# Mutating a nanobody against a SnoaL-like domain protein

Target, a SnoaL-like domain protein from Thalassovita: MPHPLDQFFAAWGRDDADAQGAAQRAALSAVLSPSCTYVDPNTPAPLAGAEAVIDYVSMFSTQMPGAAARVVTIDEHHGFARATVEFINNGAVMMRGQYFAELEGGTVSRLVGFTGMGDNL

Starting nanobody, numbered sequentially along the chain: QVQLVETGGGLVQPGGSLRLSCTASGFTFSNIGMTWYRQAPGKQRELVAVINYDGTEKNYTDSVRGRFTISRDNTKNMVYLQMNSLKPEDTAVYYCNVFMGNSWGQGTQVTVSS

Predicted complex (target, then binder):
């Protein structure tokens, strides 16, 4: 079974056949808790609720046709995960990030993203 | 807070060249991809070019491929757009942004007119 974080980041890539984003929104809704929160360096404030997170991802797909994301690695214990994520445009890795997540019953309840790998700290 | 300042726009004749610059601050520049967008009057903002975090991968919208070149200098926190063989349809306000960014600067006007 795909990990919830794999499903979440895979849904950042909108299929060409899904021009309105309905399938994308449904896939995101399936893996996010209703009250989830999300923050990354590009959010002006933490996003609160699954609908806000879904809108944010939908905007990414609209502004950057051909963009996608994927999880490279996941390390998890006690309902917390650390994931390395690659953001892709037309097959090229545009950036990498580290995400920290809280998981509740197979859904994602909190995401905190950082740019880069942190290996120069 | 992401801060972006675009410069280098101007009035140029068809076939001319311009180089746009973007000064970026408020984030770790070398960790993130950069983009150029443009918006013509009455149209939606459209993607022009992207460059990955270390400058090794670049891509362009079809209408500018072969004429425009995106580049970056991670030591100066700068991204550039070299625009050659300019056409009237390139007339727009040009914006830079971080990859995934949704905060916008003032942009820089490019006008291609005879």
């Amino acid at each position: 079974m795909p990990h919830p974080l794999d499903q979440f980041f895979a849904a950042w890539g909108r299929d060409d056949a899904d021009a309105q984003g309905a399938a994308q929104r449904a896939a995101l809704s399936a893996v996010l808790s209703p009250s989830c929160t999300y923050v990354d360096p590009n959010t002006p404030a933490p996003l609160a609720g699954a609908e806000a997170v879904i809108d944010y991802v939908s905007m990414f797909s609209t502004q950057m046709p051909g963009a996608a994301a994927r999880v490279v690695t996941i390390d998890e214990h006690h309902g917390f995960a650390r994931a390395t994520v690659e953001f892709i445009n037309n097959g090229a890795v545009m950036m990498r990030g580290q995400y920290f997540a809280e998981l509740e019953g197979g859904t994602v309840s909190r995401l905190v993203g950082f740019t880069g790998m942190g290996d120069n700290l | 807070q992401v801060q972006l300042v675009e410069t280098g726009g101007g009035l140029v004749q068809p076939g001319g060249s311009l180089r746009l610059s973007c000064t970026a601050s408020g984030f770790t520049f070398s960790n993130i991809g950069m983009t150029w967008y443009r918006q013509a009057p009455g149209k939606q903002r459209e993607l022009v070019a992207v460059i990955n975090y270390d400058g090794t991968e670049k891509n362009y919208t079809d209408s500018v491929r072969g004429r425009f070149t995106i580049s970056r200098d991670n030591t100066k926190n700068m991204v550039y757009l070299q625009m050659n063989s300019l056409k009237p349809e390139d007339t727009a306000v040009y914006y830079c942004n971080v990859f995934m960014g949704n905060s916008w600067g003032q942009g820089t006007q490019v006008t291609v007119s005879s």

No binding measurements enter this document; every structure and effect is predicted.

## Round 1: p.Glu57Gln

p.Glu57Gln gives a worse predicted binder than the starting design. In CDR2, glutamine rests against target Ala92 just as glutamate does, while binder Phe99 loses contact with target Asn89. The mutation removes a negative charge, but these contacts offer no clear explanation for the decline. Glu57 stays.

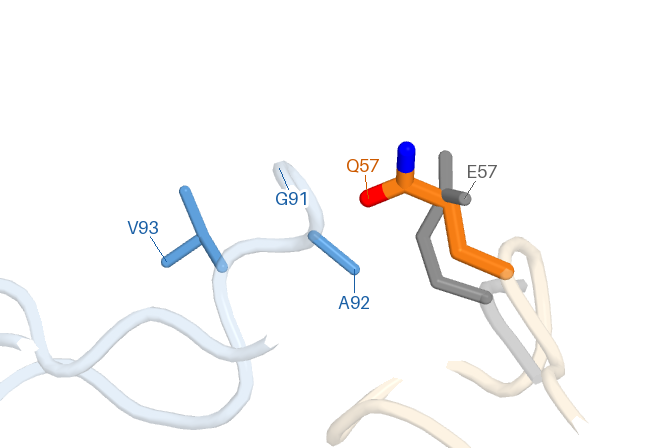
Close-up of p.Glu57Gln near target Gly91, Ala92 and Val93, with the old side chain gray, the new one orange and target residues blue. Each close-up shows one of several predicted models, with close polar atoms joined by dashes; a bond that most other predictions lack is treated as absent in the text.

## Round 2: p.Val50Ile

p.Val50Ile leaves the binder about as sticky toward the target in the model. The longer CDR2 side chain keeps valine's contacts with target Met64 and Met94 and reaches Asn89, which binder Phe99 stops touching. The gain and loss may cancel, and Val50 is retained.

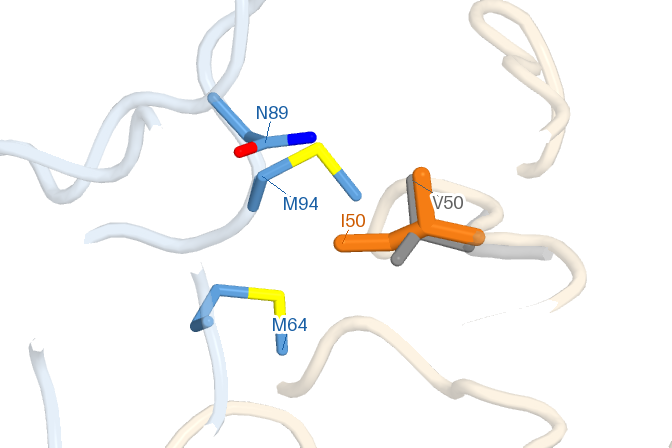
p.Val50Ile with target Met64, Asn89 and Met94.

## Round 3: p.Gly33Ile

With p.Gly33Ile, the predicted interface is worse than that of the best design so far. Gly33 in CDR1 only grazes target Met94 and Met95. Isoleucine presses against target Met95 and Thr115, and the binder shifts. Some contacts form elsewhere, but binder Asn31 loses its packing against target Thr115 and Gly116, and binder Ile32 leaves Met95. There is probably too little room for a branched side chain, and the mutation is dropped.

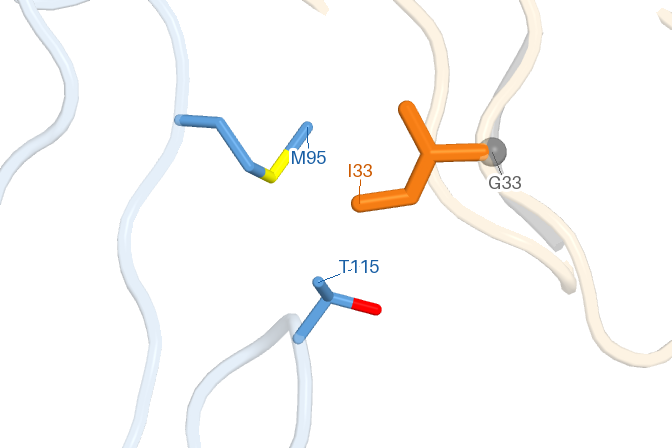
p.Gly33Ile with target Met95 and Thr115, the old binder laid onto the new pose.

## Round 4: p.Asn31His

Predicted binding after p.Asn31His remains comparable. Asn31 in CDR1 hydrogen-bonds to the backbone of target Thr115 and lies against Thr115 and Gly116. Histidine preserves all this and adds hydrogen bonds to target Thr115 and Asn120. Such bonds may do little more than replace bonds to water. Asn31 stays.

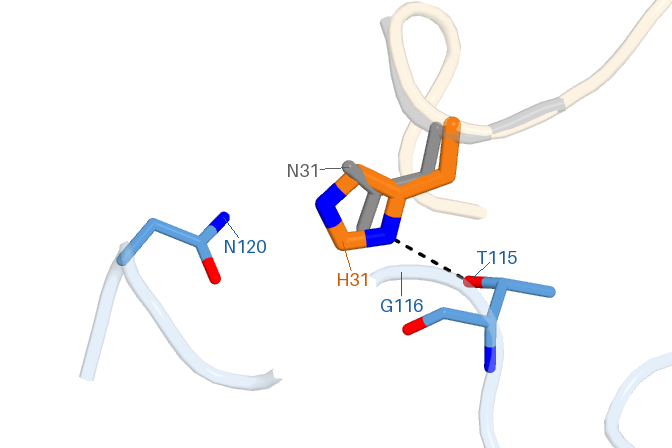
p.Asn31His with target Thr115, Gly116 and Asn120.

## Round 5: p.Val98Thr

The modelled interaction with the target benefits from p.Val98Thr. Val98 in CDR3 hardly reaches Asn42, on a target loop. Threonine has nearly the same shape, but a hydroxyl replaces one methyl group, and it hydrogen-bonds to Asn42. Binder Ile32 also gains contact with target Thr115, and binder Met100 with target Met95. Supplying a polar partner without adding bulk plausibly explains the gain. This becomes the best design so far.

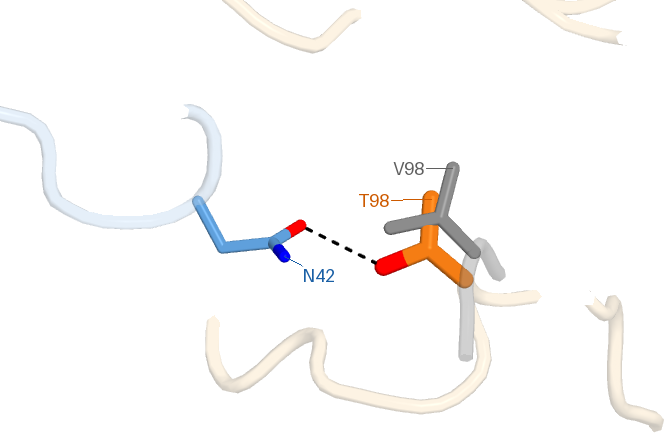
p.Val98Thr with target Asn42.

## Round 6: p.Asn59Phe, p.Phe99Val and p.Asn102Leu

Computed affinity following p.Asn59Phe, p.Phe99Val and p.Asn102Leu turns out lower. Phe99 in CDR3 sits among target Phe60, Met64, Phe87, Asn89, Met94 and Met95, a largely hydrophobic cluster, of which valine reaches only Met64 and Met95. Binder Phe59 in CDR2 makes closer contact with target Asn90, and binder Leu102 in CDR3 adds target Tyr56 to its Met59 contact. Underfilling the cluster is a plausible cause, though this round cannot separate the mutations. None is kept.

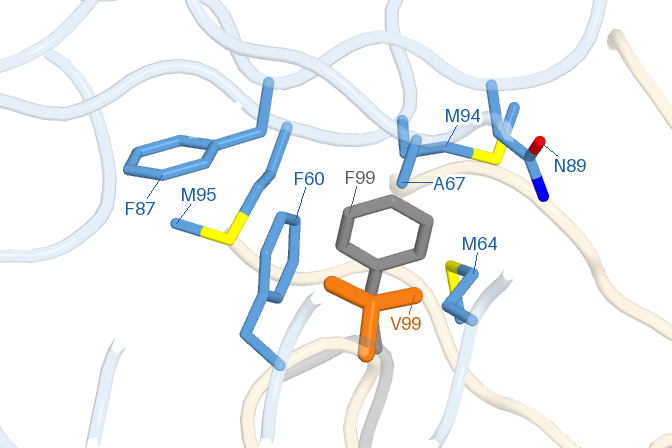
p.Phe99Val with target Phe60, Met64, Phe87, Asn89, Met94 and Met95.

## Round 7: p.Gly33Leu

p.Gly33Leu makes a far worse predicted binder. In the best design so far, Gly33 forms a backbone-to-backbone hydrogen bond with Met94 on a target strand. Leucine loses that bond and lies against target Met95 and Thr115. The binder moves, pulling its Asn31 away from target Thr115 and Gly116. As with isoleucine, added bulk seems to prevent a close approach. Gly33 stays.

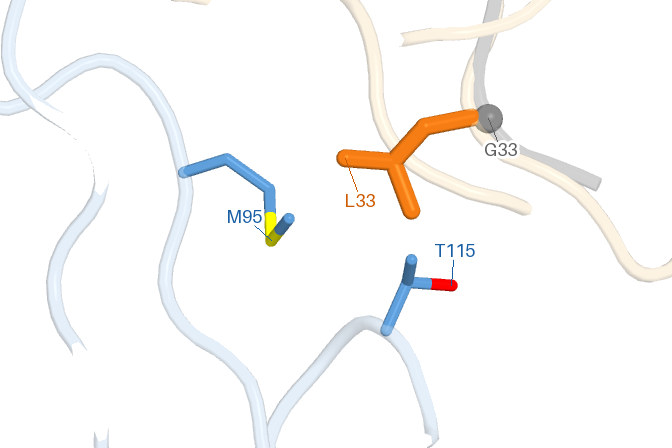
p.Gly33Leu with target Met95 and Thr115, the old binder laid onto the new pose.

## Round 8: p.Gly33Asn, p.Thr98Gly and p.Gly101Ile

Together, p.Gly33Asn, p.Thr98Gly and p.Gly101Ile render the binder far less sticky in the prediction. No reliable binding arrangement emerges, so new contacts cannot be described. The mutations remove the hydroxyl of binder Thr98, the partner of target Asn42, and add side chains at two glycines: Gly33 beside target Met94, and Gly101 in CDR3 near target Asn42 and Gln63. Any could contribute, and all are discarded.

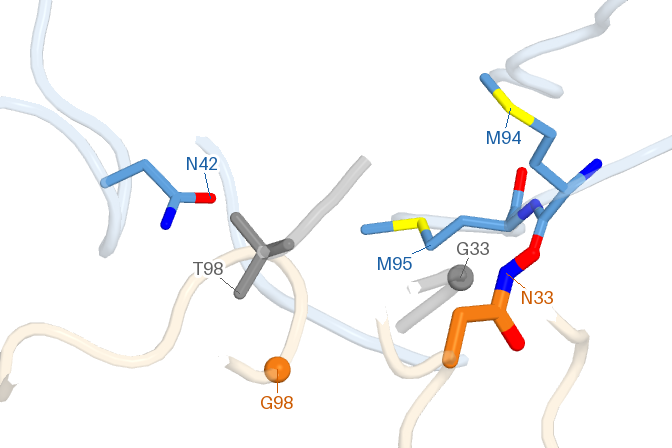
p.Gly33Asn and p.Thr98Gly with target Asn42, Met94 and Met95.

## Round 9: p.Asn52Ser

The interface after p.Asn52Ser is likely better than that of the best design so far. Asn52 in CDR2 hydrogen-bonds to the backbone of target Val93 and touches Met94; serine keeps only the Met94 contact. However, binder Asn59 now hydrogen-bonds to target Asn89, including its backbone, and binder Val50 also meets Asn89. Binder Thr35 and Val50 both leave target Met64. The smaller residue may let CDR2 settle more favorably against the target strands, outweighing the lost bond. Ser52 is carried forward.

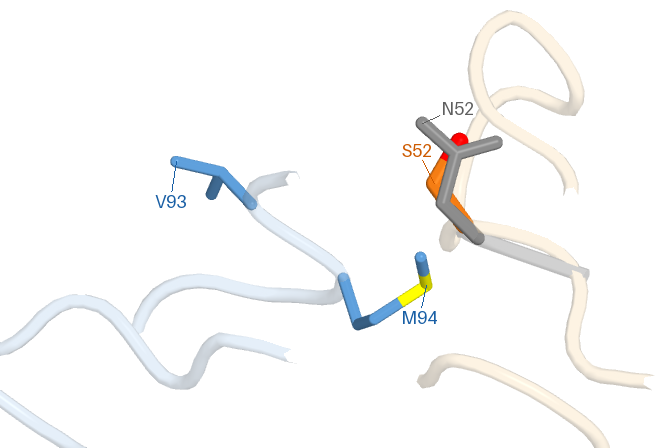
p.Asn52Ser with target Val93 and Met94.

## Round 10: p.Gly101Tyr

Predicted binding after p.Gly101Tyr deteriorates sharply. Gly101 only brushes target Asn42 and Gln63, whereas tyrosine lies against Asn42. New backbone hydrogen bonds form with target Val93 and Met94, but the binder's framework loses contacts: Tyr37 no longer bonds to or touches target Gln63, and Leu47 leaves target Met64. The large ring may pry this side of the interface open. Gly101 is retained.

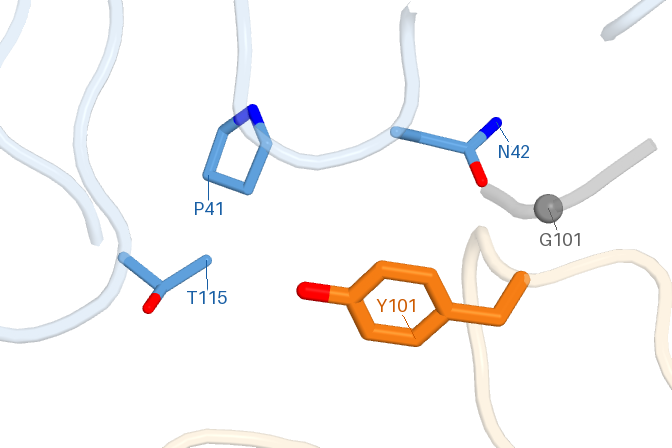
p.Gly101Tyr with target Pro41, Asn42 and Thr115.

## Round 11: p.Asn31Leu, p.Tyr53Asn and p.Gly101Lys

The modelled interaction suffers heavily with p.Asn31Leu, p.Tyr53Asn and p.Gly101Lys. Binder Leu31 still touches target Thr115 but loses asparagine's hydrogen bonds to Thr115 and Asn120. In CDR2, Tyr53 bonds to the target's Met94 backbone and Arg96 and rests against Met95; asparagine scarcely reaches that strand.

Binder Lys101 hydrogen-bonds to target Asn42, yet the binder shifts, and the same framework contacts vanish as with p.Gly101Tyr. That echo suggests crowding at position 101, although the other mutations may also matter. None is kept.

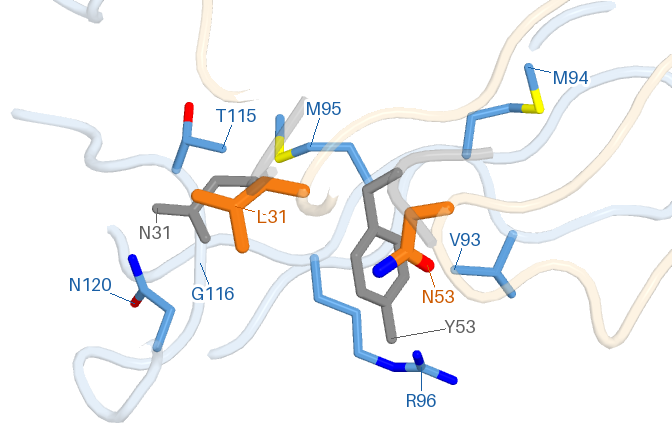
p.Asn31Leu and p.Tyr53Asn with target Val93, Met94, Met95, Arg96, Thr115, Gly116 and Asn120.

## Round 12: p.Ile51Met

Computed affinity following p.Ile51Met is essentially unchanged. Both isoleucine and methionine at this CDR2 position make only glancing contact with target Met94, so the exchange probably has little bearing on the interface. Ile51 stays.

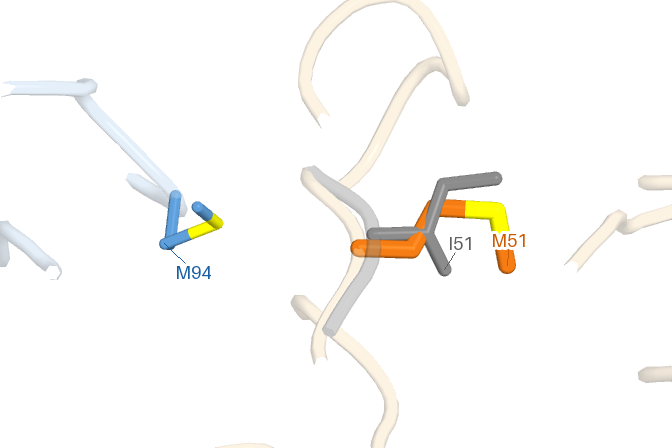
p.Ile51Met with target Met94.

## Round 13: p.Asn102Leu

p.Asn102Leu alone brings no appreciable change in predicted binding. Asn102 touches Met59 on a target helix, and leucine extends the contact to target Tyr56 and Thr43. A hydrophobic side chain fits these neighbors, but the wider contact yields no clear gain. The mutation is not adopted in this round.

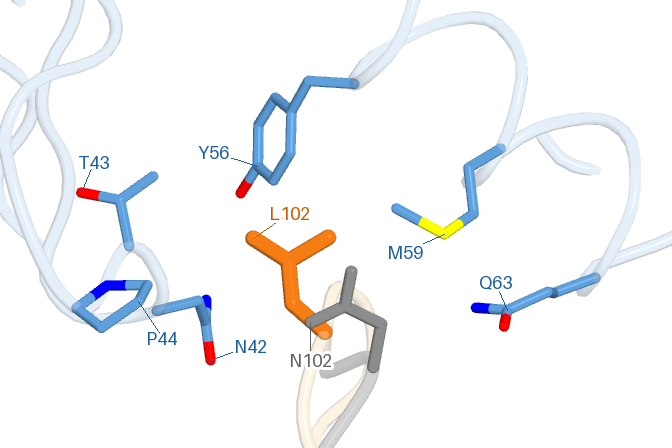
p.Asn102Leu with target Thr43, Tyr56 and Met59.

## Round 14: p.Asn59Gln

p.Asn59Gln leaves the binder roughly as sticky in the model. Glutamine preserves asparagine's hydrogen bonds to target Asn89 and adds one to Asn90, while binder Val50 loses contact with Asn89. Either amide appears to suit this polar spot. Asn59 stays.

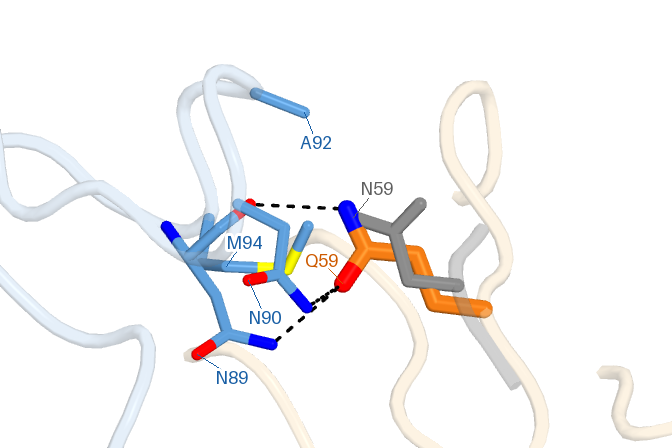
p.Asn59Gln with target Asn89, Asn90, Ala92 and Met94.

## Round 15: p.Asn31Ser, p.Ile32Asn and p.Asn102Leu

With p.Asn31Ser, p.Ile32Asn and p.Asn102Leu, the interface is likely better than that of the best design so far. Binder Ser31 hydrogen-bonds to target Thr115, giving up asparagine's bond to that residue's backbone and its contacts with Gly116 and Asn120. Binder Asn32 trades isoleucine's contact with target Met95 for another hydrogen bond to Thr115. Binder Leu102 lies against target Tyr56 and Met59.

Since p.Asn102Leu alone makes little difference, the polar CDR1 pair around Thr115 may be responsible, but neither is tested alone and the three could act together. All are carried forward.

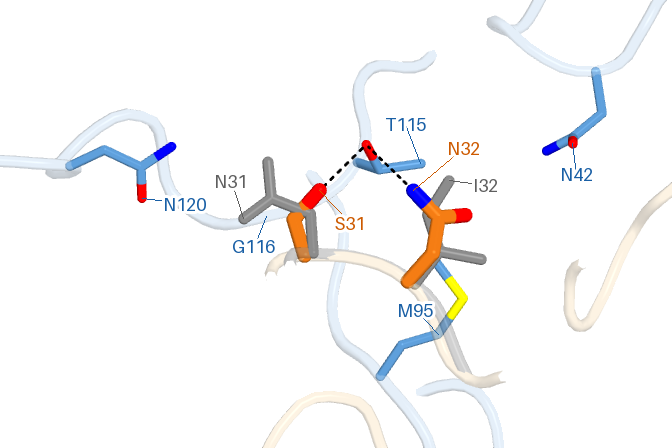
p.Asn31Ser and p.Ile32Asn with target Met95, Thr115, Gly116 and Asn120.

## Round 16: p.Ser31Ala, p.Glu57Leu and p.Phe99Met

Predicted binding after p.Ser31Ala, p.Glu57Leu and p.Phe99Met remains comparable. Binder Ala31 touches target Thr115 without serine's hydrogen bond, and binder Leu57 loosens the contact with target Ala92. Binder Met99 keeps phenylalanine's contacts with target Met64, Phe87, Met94 and Met95, losing Asn89 but reaching Phe60 and Ile88. Long, flexible methionine may fill the cluster adequately, though gains and losses could be offsetting each other. The set is not adopted.

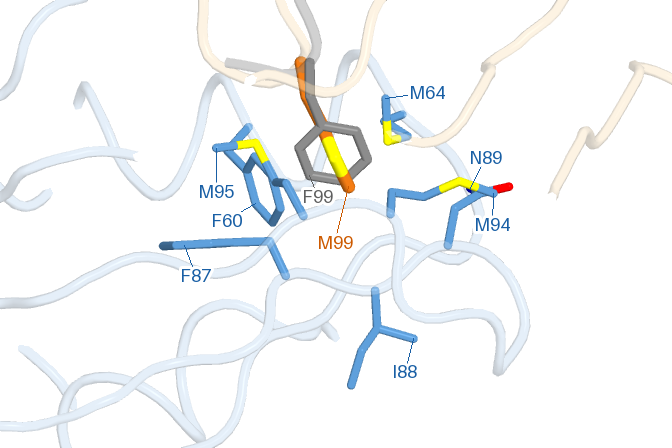
p.Phe99Met with target Phe60, Met64, Phe87, Ile88, Asn89, Met94 and Met95.

## Round 17: p.Phe99Leu

The modelled interaction suffers severely with p.Phe99Leu. Leucine keeps target Met64, Phe87 and Met94 and gains Phe60, but loses Asn89 and Met95. The binder shifts, and despite some new contacts, its Asn32, Tyr37 and Leu47 lose their packing against target Thr115, Gln63 and Met64, respectively. Hydrophobicity alone appears insufficient: branched leucine, like valine, may lack the reach or shape of phenylalanine and methionine. Phe99 stays.

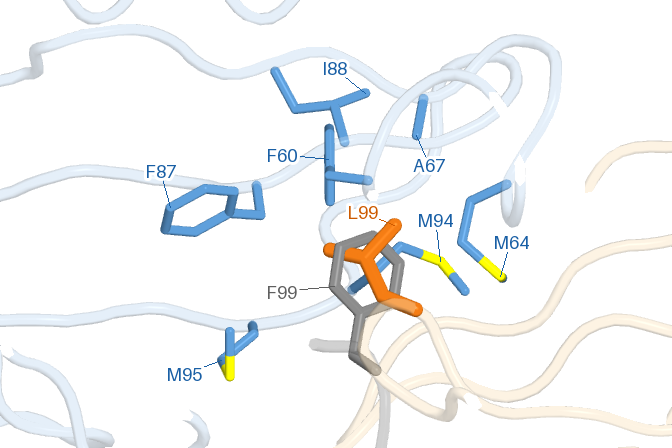
p.Phe99Leu with target Phe60, Met64, Phe87, Met94 and Met95.

## Round 18: p.Glu57Leu

Computed affinity following p.Glu57Leu is about the same. Leucine rests against target Ala92, as glutamate does. A negative charge therefore seems unnecessary here, and its removal cannot by itself explain the result with glutamine. Glu57 is retained.

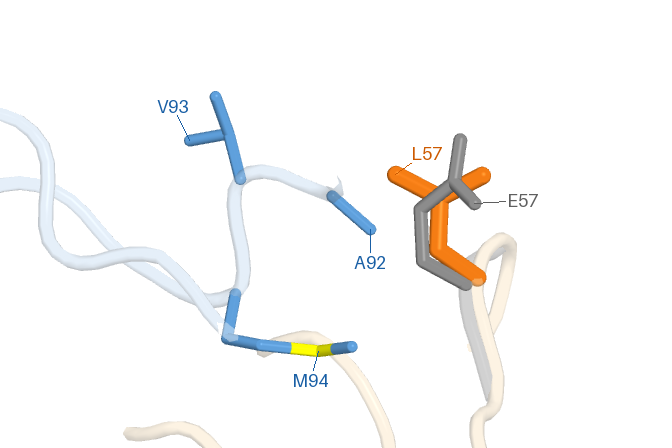
p.Glu57Leu with target Ala92, Val93 and Met94.

## The final design

The best design overall comes from round 15 and carries p.Asn31Ser, p.Ile32Asn, p.Asn52Ser, p.Val98Thr and p.Asn102Leu. It is predicted to bind far better than the starting nanobody, with a confidently modelled interface.

Final sequence: QVQLVETGGGLVQPGGSLRLSCTASGFTFSSNGMTWYRQAPGKQRELVAVISYDGTEKNYTDSVRGRFTISRDNTKNMVYLQMNSLKPEDTAVYYCNTFMGLSWGQGTQVTVSS

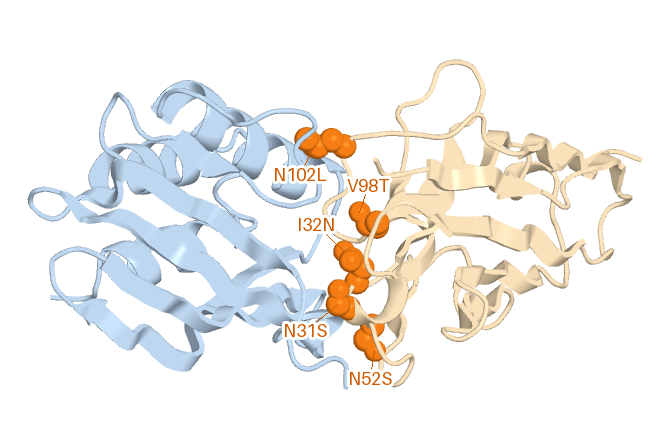
The whole final complex, with the target pale blue, the binder pale orange and side chains that differ from the start as orange spheres.

## What this target wants from a binder

The predictions favor a hydrophobic core supplied by CDR3. Binder Phe99 sits among target Met64, Phe87, Met94 and Met95, while binder Met100 meets target Trp12, Phe60 and Phe87. Position 99 appears to need a large side chain with reach, with methionine a possible alternative seen only alongside other mutations.

Around that core, the predictions favor compact polar residues: threonine at binder position 98 for target Asn42, serine at 52, and an amide at 59 for target Asn89. Ser31 and Asn32 facing target Thr115 are favored as part of a set with Leu102. Binder Tyr53 pairs with the target's Met94 backbone, and framework Tyr37 and Leu47 hold target Gln63 and Met64, contacts lost in several of the poorest predicted binders. Positions 50, 51 and 102 tolerate the single substitutions tried.

The predictions disfavor bulky replacements for binder Gly33 and Gly101, leucine and probably valine at 99, and glutamine at 57. Extra contacts alone do not ensure better predicted binding, especially when making them displaces the rest of the binder.